Design review of a minibinder against a bacterial DjlA N-terminal domain protein

A phenylalanine on one of the target's helices lay at the heart of the site, in a hydrophobic patch bordered by charged side chains and an acidic loop. The target was a bacterial co-chaperone DjlA N-terminal domain-containing protein, and the binder had 69 residues in three helices. All structures and changes in binding described here were computed, not measured.

Target sequence: MTTDIKKQEDLGISWLFQEQFGFSQIPLNQSYEAYFKSLLVCANGDGTLADAERDWVIGYASAYNRDPAIIEKLKVYKADEDLETLFSGDPLIIETRRSLLLDAIQACAADGEYSEKERAVVLKGAKALNISEDELKKIEEIYFETVKLREKRLAVLYPKGLPY

Starting binder: MRRRFSRRVRRLLRIARLVARYSSYSVEEKREQVRFFFSFILRILRNGGNEEEIREVKKMYRELMKELQ

In silico complex, binder last:
């Protein structure tokens, strides 16, 4: 019963990591709770955490994280913790700090706008992680290119507009 | 930001402004990037058929390109 379903789920997760990140291995399933909470704190940067932003983080966590207990916590998390406190609670955040900043930008942008207030919070987080504003700009340029590529792909593949 | 634009269009408009203000690109590259993003915005709007939005976006484009002289 569970063996074939588990094999299919493992292939799905491996496919996502390979296709989205180019990783040849799935990272160990460690608690990424502080990581995902940090994304929500950044998205709450203007004092309002939109449903679209929370849904983006939960969707991302659901697709890549195999710990359902974290998903339930993210649904009710108030995004009211200090970023430096969250960062100090999980050493994996230091190791993945550049990925975290890119993910934070995308979470902030989920409602259609990466606002200047949200950018200020992301920059504050970058400084706490020893990432300069110049390096943050390079990370932001990855986000710009990602959106541009998505639009090019949609324009070529669906010249008459989106089917869905 | 104008709330009548779709989330997809608002995202592209925001990125164009961030490119102009915060990117590390040269002025010439900033102008080229802004031009690319607005071409996608106009394609989306022409498929949606809203002429008032198209006129407004063209005005935004001219204003942003003037800032990048």
């Amino acid at each position: 019963m569970t063996t074939d379903i588990k094999k299919q789920e493992d292939l799905g997760i491996s496919w996502l990591f390979q296709e989205q990140f180019g990783f040849s291995q799935i990272p160990l399933n460690q608690s990424y709770e502080a990581y995902f909470k940090s994304l929500l704190v950044c998205a709450n940067g203007d004092g309002t955490l939109a449903d679209a932003e929370r849904d983006w983080v939960i969707g991302y966590a659901s697709a890549y994280n195999r710990d359902p207990a974290i998903i339930e916590k993210l649904k009710v998390y108030k995004a009211d913790e200090d970023l430096e406190t969250l960062f100090s609670g999980d050493p994996l955040i230091i190791e993945t700090r550049r990925s975290l900043l890119l993910d934070a930008i995308q979470a902030c942008a989920a409602d259609g706008e990466y606002s200047e207030k949200e950018r200020a919070v992301v920059l504050k987080g970058a400084k706490a992680l020893n990432i300069s504003e110049d390096e943050l700009k390079k990370i932001e340029e990855i986000y710009f290119e990602t959106v541009k590529l998505r639009e090019k792909r949609l324009a070529v593949l669906y010249p008459k507009g989106l089917p869905y | 930001m104008r709330r009548r634009f779709s989330r997809r269009v608002r995202r592209l408009l925001r990125i164009a402004r961030l490119v102009a203000r915060y990117s590390s690109y040269s002025v010439e590259e900033k102008r080229e990037q802004v031009r690319f993003f607005f071409s996608f915005i106009l394609r989306i709007l022409r498929n949606g058929g809203n002429e008032e939005e198209i006129r407004e976006v063209k005005k935004m484009y001219r204003e942003l390109m003037k800032e990048l002289q």

The binder's first helix laid Ile15, Leu18 and Val19 against that phenylalanine, Phe144, and reached the acidic loop with arginines. Its second helix covered target Lys148 to Ala155. Throughout, residues numbered above 100 are the target's and the rest are the binder's.

1. Predicted affinity after R21K, Q33F and R62E stood above that of the starting design. In helix 2, Gln33 had hydrogen-bonded to target Lys148, whereas Phe33 lay against Phe144, Glu145 and Lys148, plausibly burying more nonpolar surface. Lys21 kept the salt bridge to Glu116, Glu62 made no lasting contact, and binder Ser24 and Tyr25 gained hydrogen bonds to Glu141 and Glu145, respectively. All three swaps were kept, their separate contributions unknown.

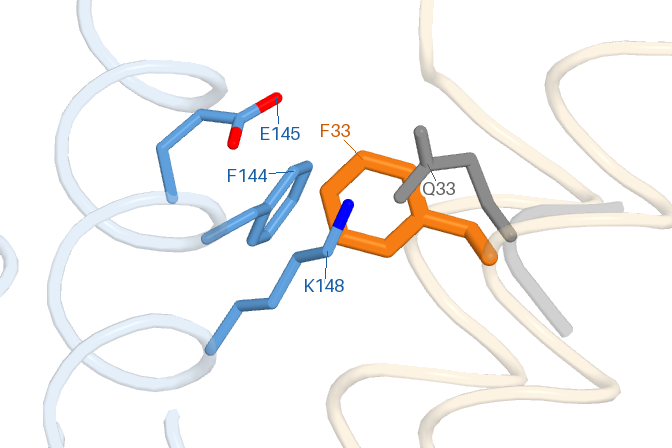
Q33F beside target Phe144, Glu145 and Lys148, with the old side chain gray, the new one orange and target residues blue. Each close-up shows one of several predicted models, with close polar atoms joined by dashes; the discussion ignores those that don't recur across predictions.

2. With L12T and Y25F, modelled binding suffered badly, and the binder could not be placed reliably. Leu12 in helix 1 had rested against target Glu151, and the loop residue Tyr25 had hydrogen-bonded to Glu145. Threonine's poorer fit to a helix or the loss of the tyrosine hydroxyl may have been responsible.

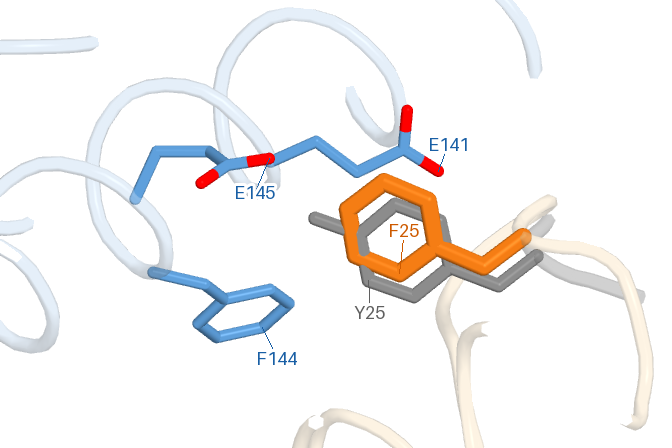
Y25F with target Glu141, Phe144 and Glu145.

3. The computed affinity of the F33L, F36R and F37M variant was far lower than that of the best design so far. No dependable complex emerged. All three phenylalanines had lain against target Lys148, so the swaps probably stripped its aromatic cover while bringing a positive charge close.

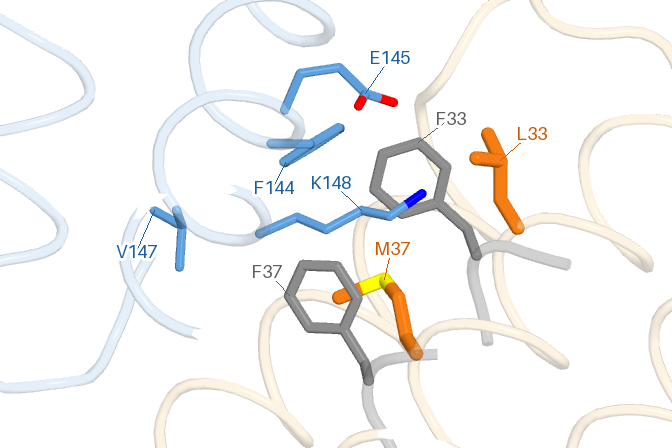
F33L and F37M near target Phe144, Glu145, Val147 and Lys148.

4. R7G, R14K and Y22S yielded a binder predicted to grip far less firmly, its position uncertain. Arg7 had met target Asp111 and Gly112, Arg14 had grazed the same loop, and Tyr22 had hydrogen-bonded to Glu116 while leaning on Arg119. Glycine may have loosened helix 1, and serine probably lacked the tyrosine's reach.

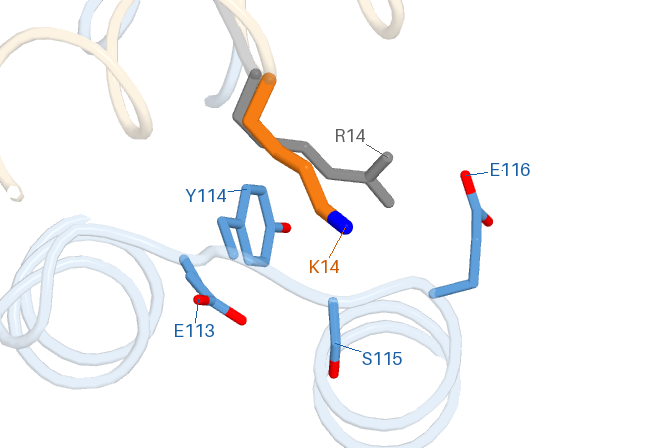
R14K beside target Glu113, Tyr114, Ser115 and Glu116.

5. Expected affinity after F33Y, F37V and R43K stood below that of the best design so far. Tyr33 hydrogen-bonded to the backbone of target Phe144 but left Glu145. Val37 no longer reached Val147 or Lys148, and Lys43 only brushed Ala155. The new bond apparently did not offset thinner packing along helix 2.

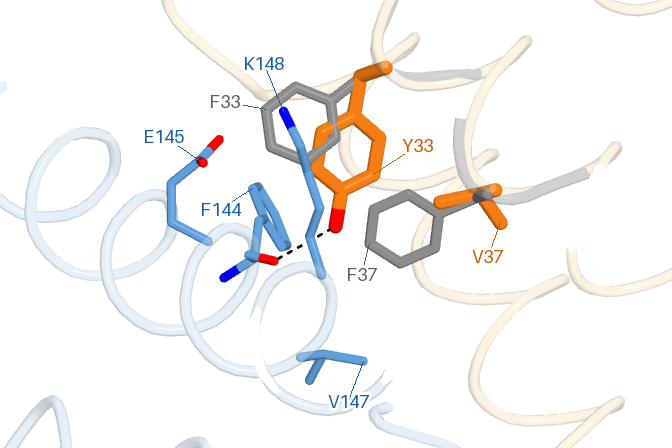
F33Y and F37V with target Phe144, Glu145, Val147 and Lys148.

6. With K21L, F36M and F37W, predicted binding fell sharply. Uncharged Leu21 could not keep the salt bridge to target Glu116, and binder Tyr22 also lost its packing there. Met36 and Trp37 retained their predecessors' partners, but Phe33 came away from Glu145 and Lys148, perhaps crowded by the tryptophan.

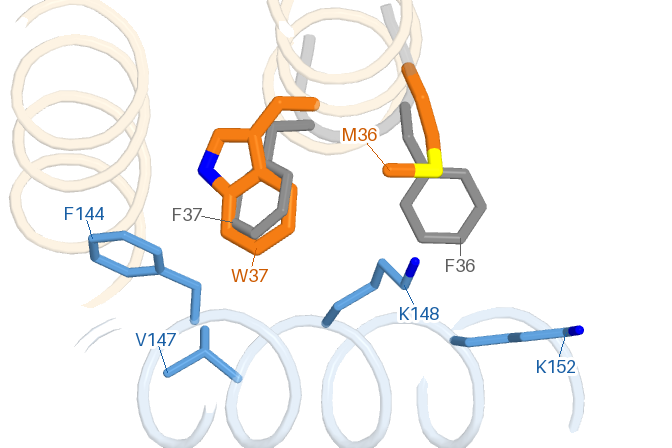
F37W and F36M near target Phe144, Val147, Lys148 and Lys152.

7. The Y22W, S23K and N47V variant's modelled affinity was far lower, and it had no reliable placement. Ser23 and Asn47 had only skimmed the target, while Tyr22 had engaged Glu116 and Arg119. Tryptophan may have been too bulky there, though that swap was not tested alone.

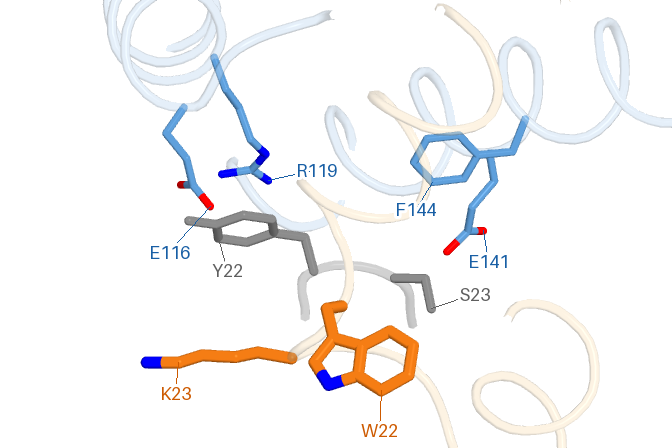
Y22W and S23K, laid onto the earlier design's pose, with target Glu116, Arg119, Glu141 and Phe144.

8. E32D and F40V yielded a binder predicted to hold the target more firmly, and both were carried forward. Position 32 made no lasting contact before or after. Val40 kept target Glu151 but gave up Lys152, while binder Phe36 newly reached Glu151. The smaller side chain may have let that neighbouring ring settle.

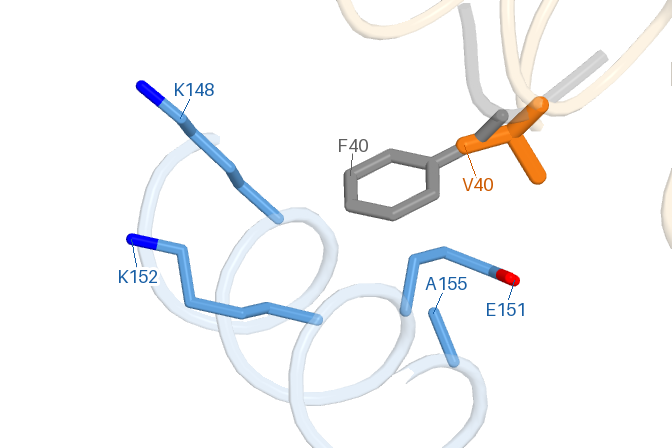
F40V beside target Lys148, Glu151, Lys152 and Ala155.

9. Computed affinity after L18M, F37L and I41A stood above that of the best design so far, and all three were kept. Met18 preserved leucine's contacts with target Tyr114 and Phe144 and added Arg119, plausibly through its longer, flexible chain. Binder Lys21 also settled against Glu116. Leu37 let go of Lys148, and position 41 stayed off the interface.

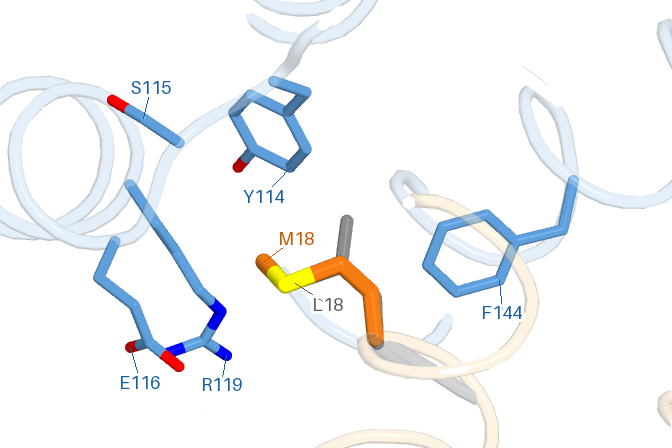
L18M among target Tyr114, Ser115, Glu116, Arg119 and Phe144.

10. With R7H, R8E and L12E, expected binding suffered heavily. Glu8 lost arginine's salt bridge to target Glu151, and Glu12 put a negative charge beside that same carboxylate, making repulsion a likely cause. His7 kept only Gly112. Binder Arg11 now paired with Glu151, but it and Arg10 lost their respective hydrogen bonds to the backbone of Ala109 and Asp111.

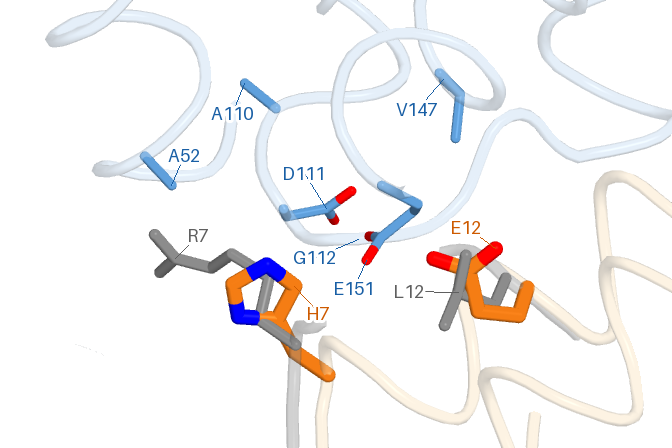
R7H and L12E near target Asp111, Gly112, Val147 and Glu151.

11. The R7K, I15P and S23G variant's predicted affinity was much lower. Ile15 had fitted against target Tyr143, Phe144 and Val147, but proline reached only Val147 and probably distorted helix 1. Lys7 found the backbone of Ala110, while binder Arg11 lost its bonds to Ala109 and Gly112, and Gly23 left Glu141.

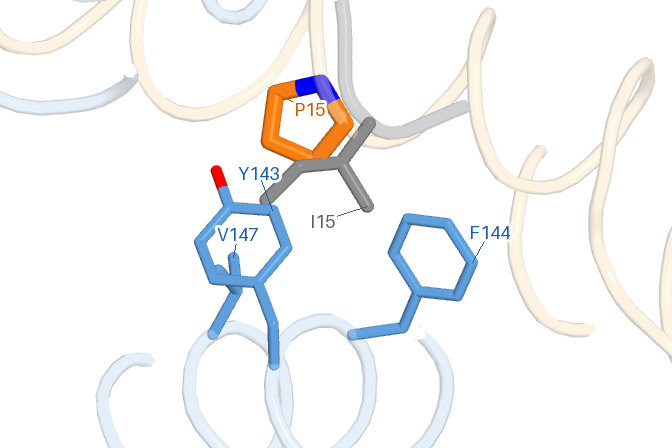
I15P with target Tyr143, Phe144 and Val147.

12. R11M, F33W and F36W yielded a binder expected to grip about as firmly as the best design so far, and they were not kept. Met11 still met target Gly112 and Val147, giving up hydrogen bonds but removing a positive charge near Arg150, effects that may have cancelled. The tryptophans preserved most of the phenylalanines' contacts, although binder Tyr25 lost its bond to Glu145.

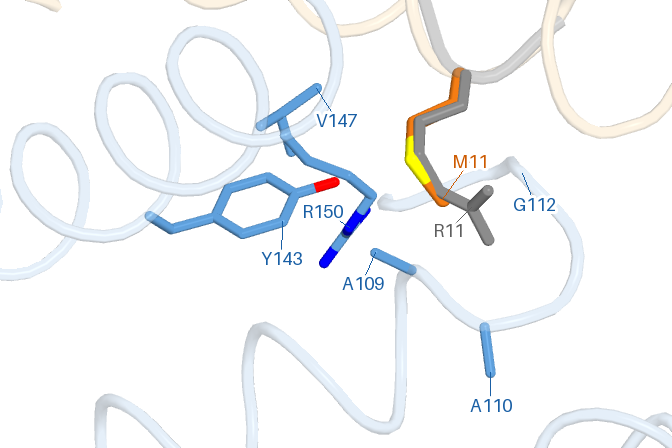
R11M beside target Ala109, Gly112, Val147 and Arg150.

13. Modelled affinity after I15K, Y25K and V40F stood far below that of the best design so far, with no trustworthy arrangement of the complex. Lys15 would have brought a charge into the hydrophobic patch around target Phe144, a likely penalty. Removing the Tyr25 ring from Glu141 and restoring bulk at position 40 may have added to it.

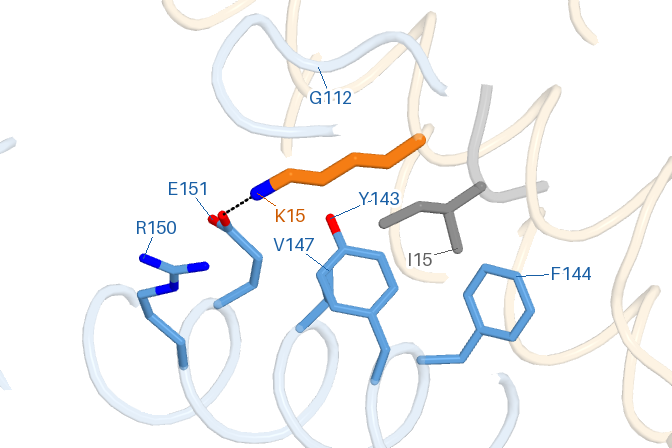
I15K near target Tyr143, Phe144, Val147 and Arg150.

14. With I15V, R31K and I54V, predicted binding was essentially unaffected, and the swaps were left behind. Val15 reached target Tyr143, Phe144 and Val147 as isoleucine had, suggesting that a smaller branched hydrophobe sufficed. Positions 31 and 54 stayed out of lasting contact.

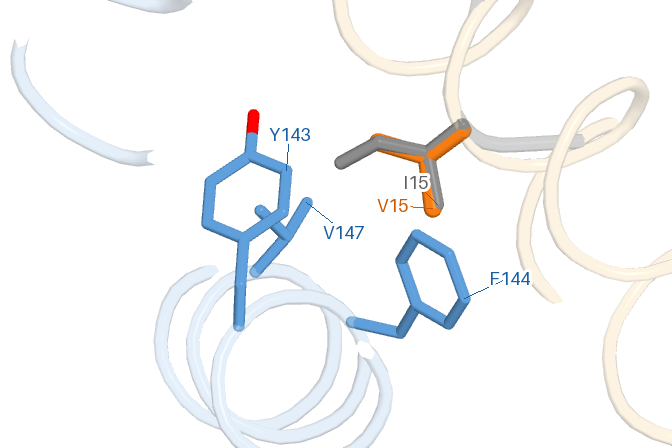
I15V against target Tyr143, Phe144 and Val147.

15. The K21R, Y25F and F33L variant's computed affinity was far lower. Arg21 scarcely reached target Glu116, although arginine had formed that salt bridge in the starting design. Phe25 touched Glu145 without a hydroxyl to bond to it, and Leu33 kept only Lys148. These losses plausibly added up.

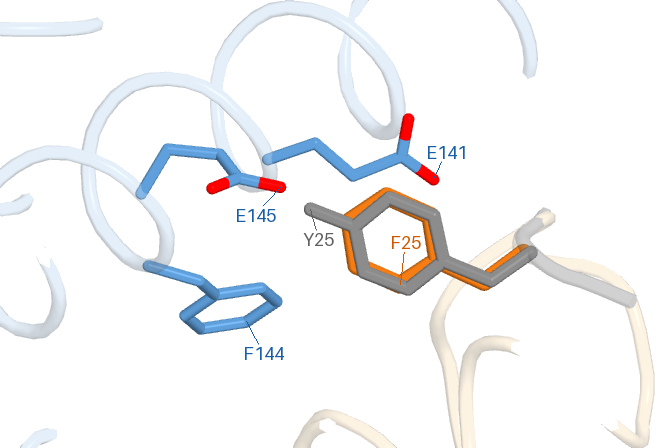
Y25F beside target Glu141, Phe144 and Glu145.

16. R7M, R14H and Y22H yielded a binder predicted to hold about as firmly, and the best design so far remained unchanged. His14 traded a salt bridge with target Glu113 for a hydrogen bond to the Tyr114 backbone. His22 kept the bond to Glu116, and Met7 stayed on Asp111. Binder Arg10 also lost its bridge to Glu113 while Arg11 gained a bond to Tyr143, so gains and losses may have balanced.

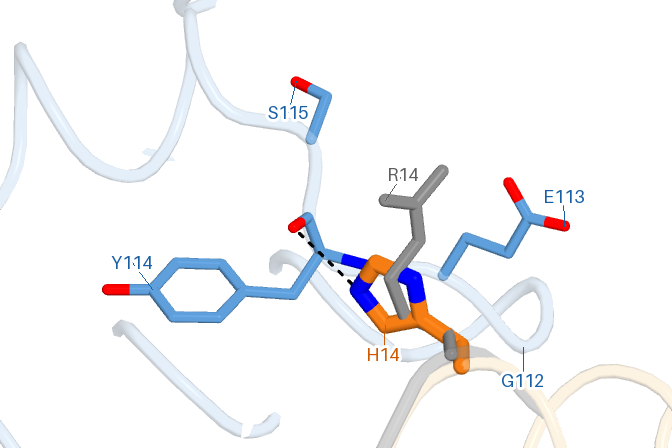
R14H with target Gly112, Glu113, Tyr114 and Ser115.

17. Expected affinity after R7L and M18R stood far below that of the best design so far. Arg18 hydrogen-bonded to the backbone of target Tyr114 and Ser115 but lost contact with Arg119, whose like charge may have repelled it. Leu7 kept only Asp111, and binder Arg11 came away from Ala109 and Gly112.

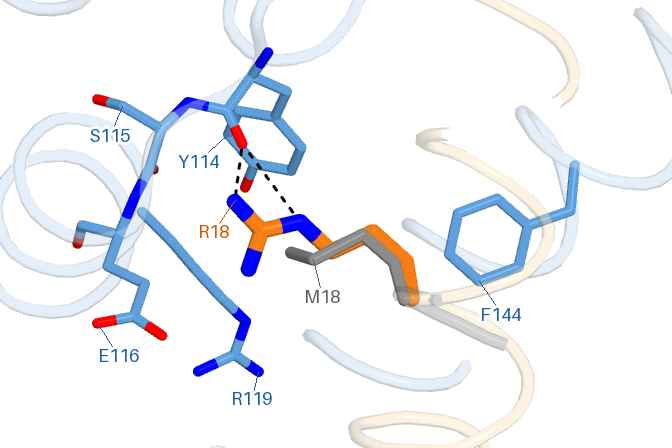
M18R among target Tyr114, Ser115, Glu116, Arg119 and Phe144.

The best design overall came from trial 9 and was predicted to bind far better than the start, with a confidently modelled interface. It carried L18M, R21K, E32D, Q33F, F37L, F40V, I41A and R62E.

Final binder: MRRRFSRRVRRLLRIARMVAKYSSYSVEEKRDFVRFLFSVALRILRNGGNEEEIREVKKMYEELMKELQ

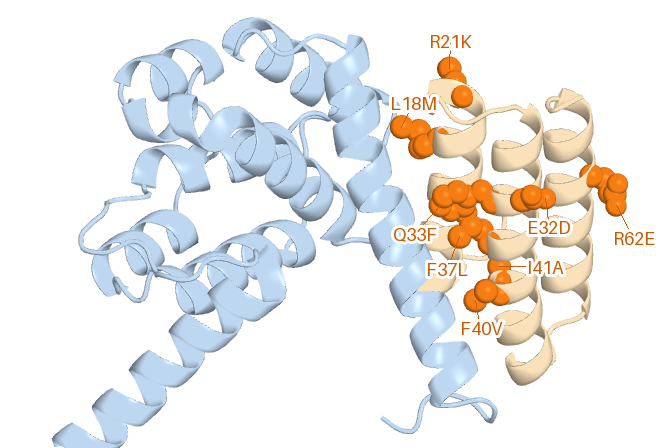
The final complex, with the target pale blue, the binder pale orange and side chains that differ from the start as orange spheres.

Because swaps always came in groups, the preferences at single positions are inferences. The predictions favored hydrophobic cover around target Phe144: isoleucine or valine at binder position 15, methionine at 18 and the unvaried Val19. Along Lys148 they favored phenylalanine at 33 and 36, with tryptophan tolerated, and a small valine nearby at 40. Around the acidic rim they favored Arg8 for Glu151, Lys21 and a tyrosine or histidine at 22 for Glu116, and Tyr25 for Glu141 and Glu145. Positive charge appeared dispensable at 7, 11 and 14. The predictions disfavored designs with acids facing Glu151, positive charge at 15 or 18, proline or glycine in helix 1, phenylalanine at 25, or leucine at 21 or 33.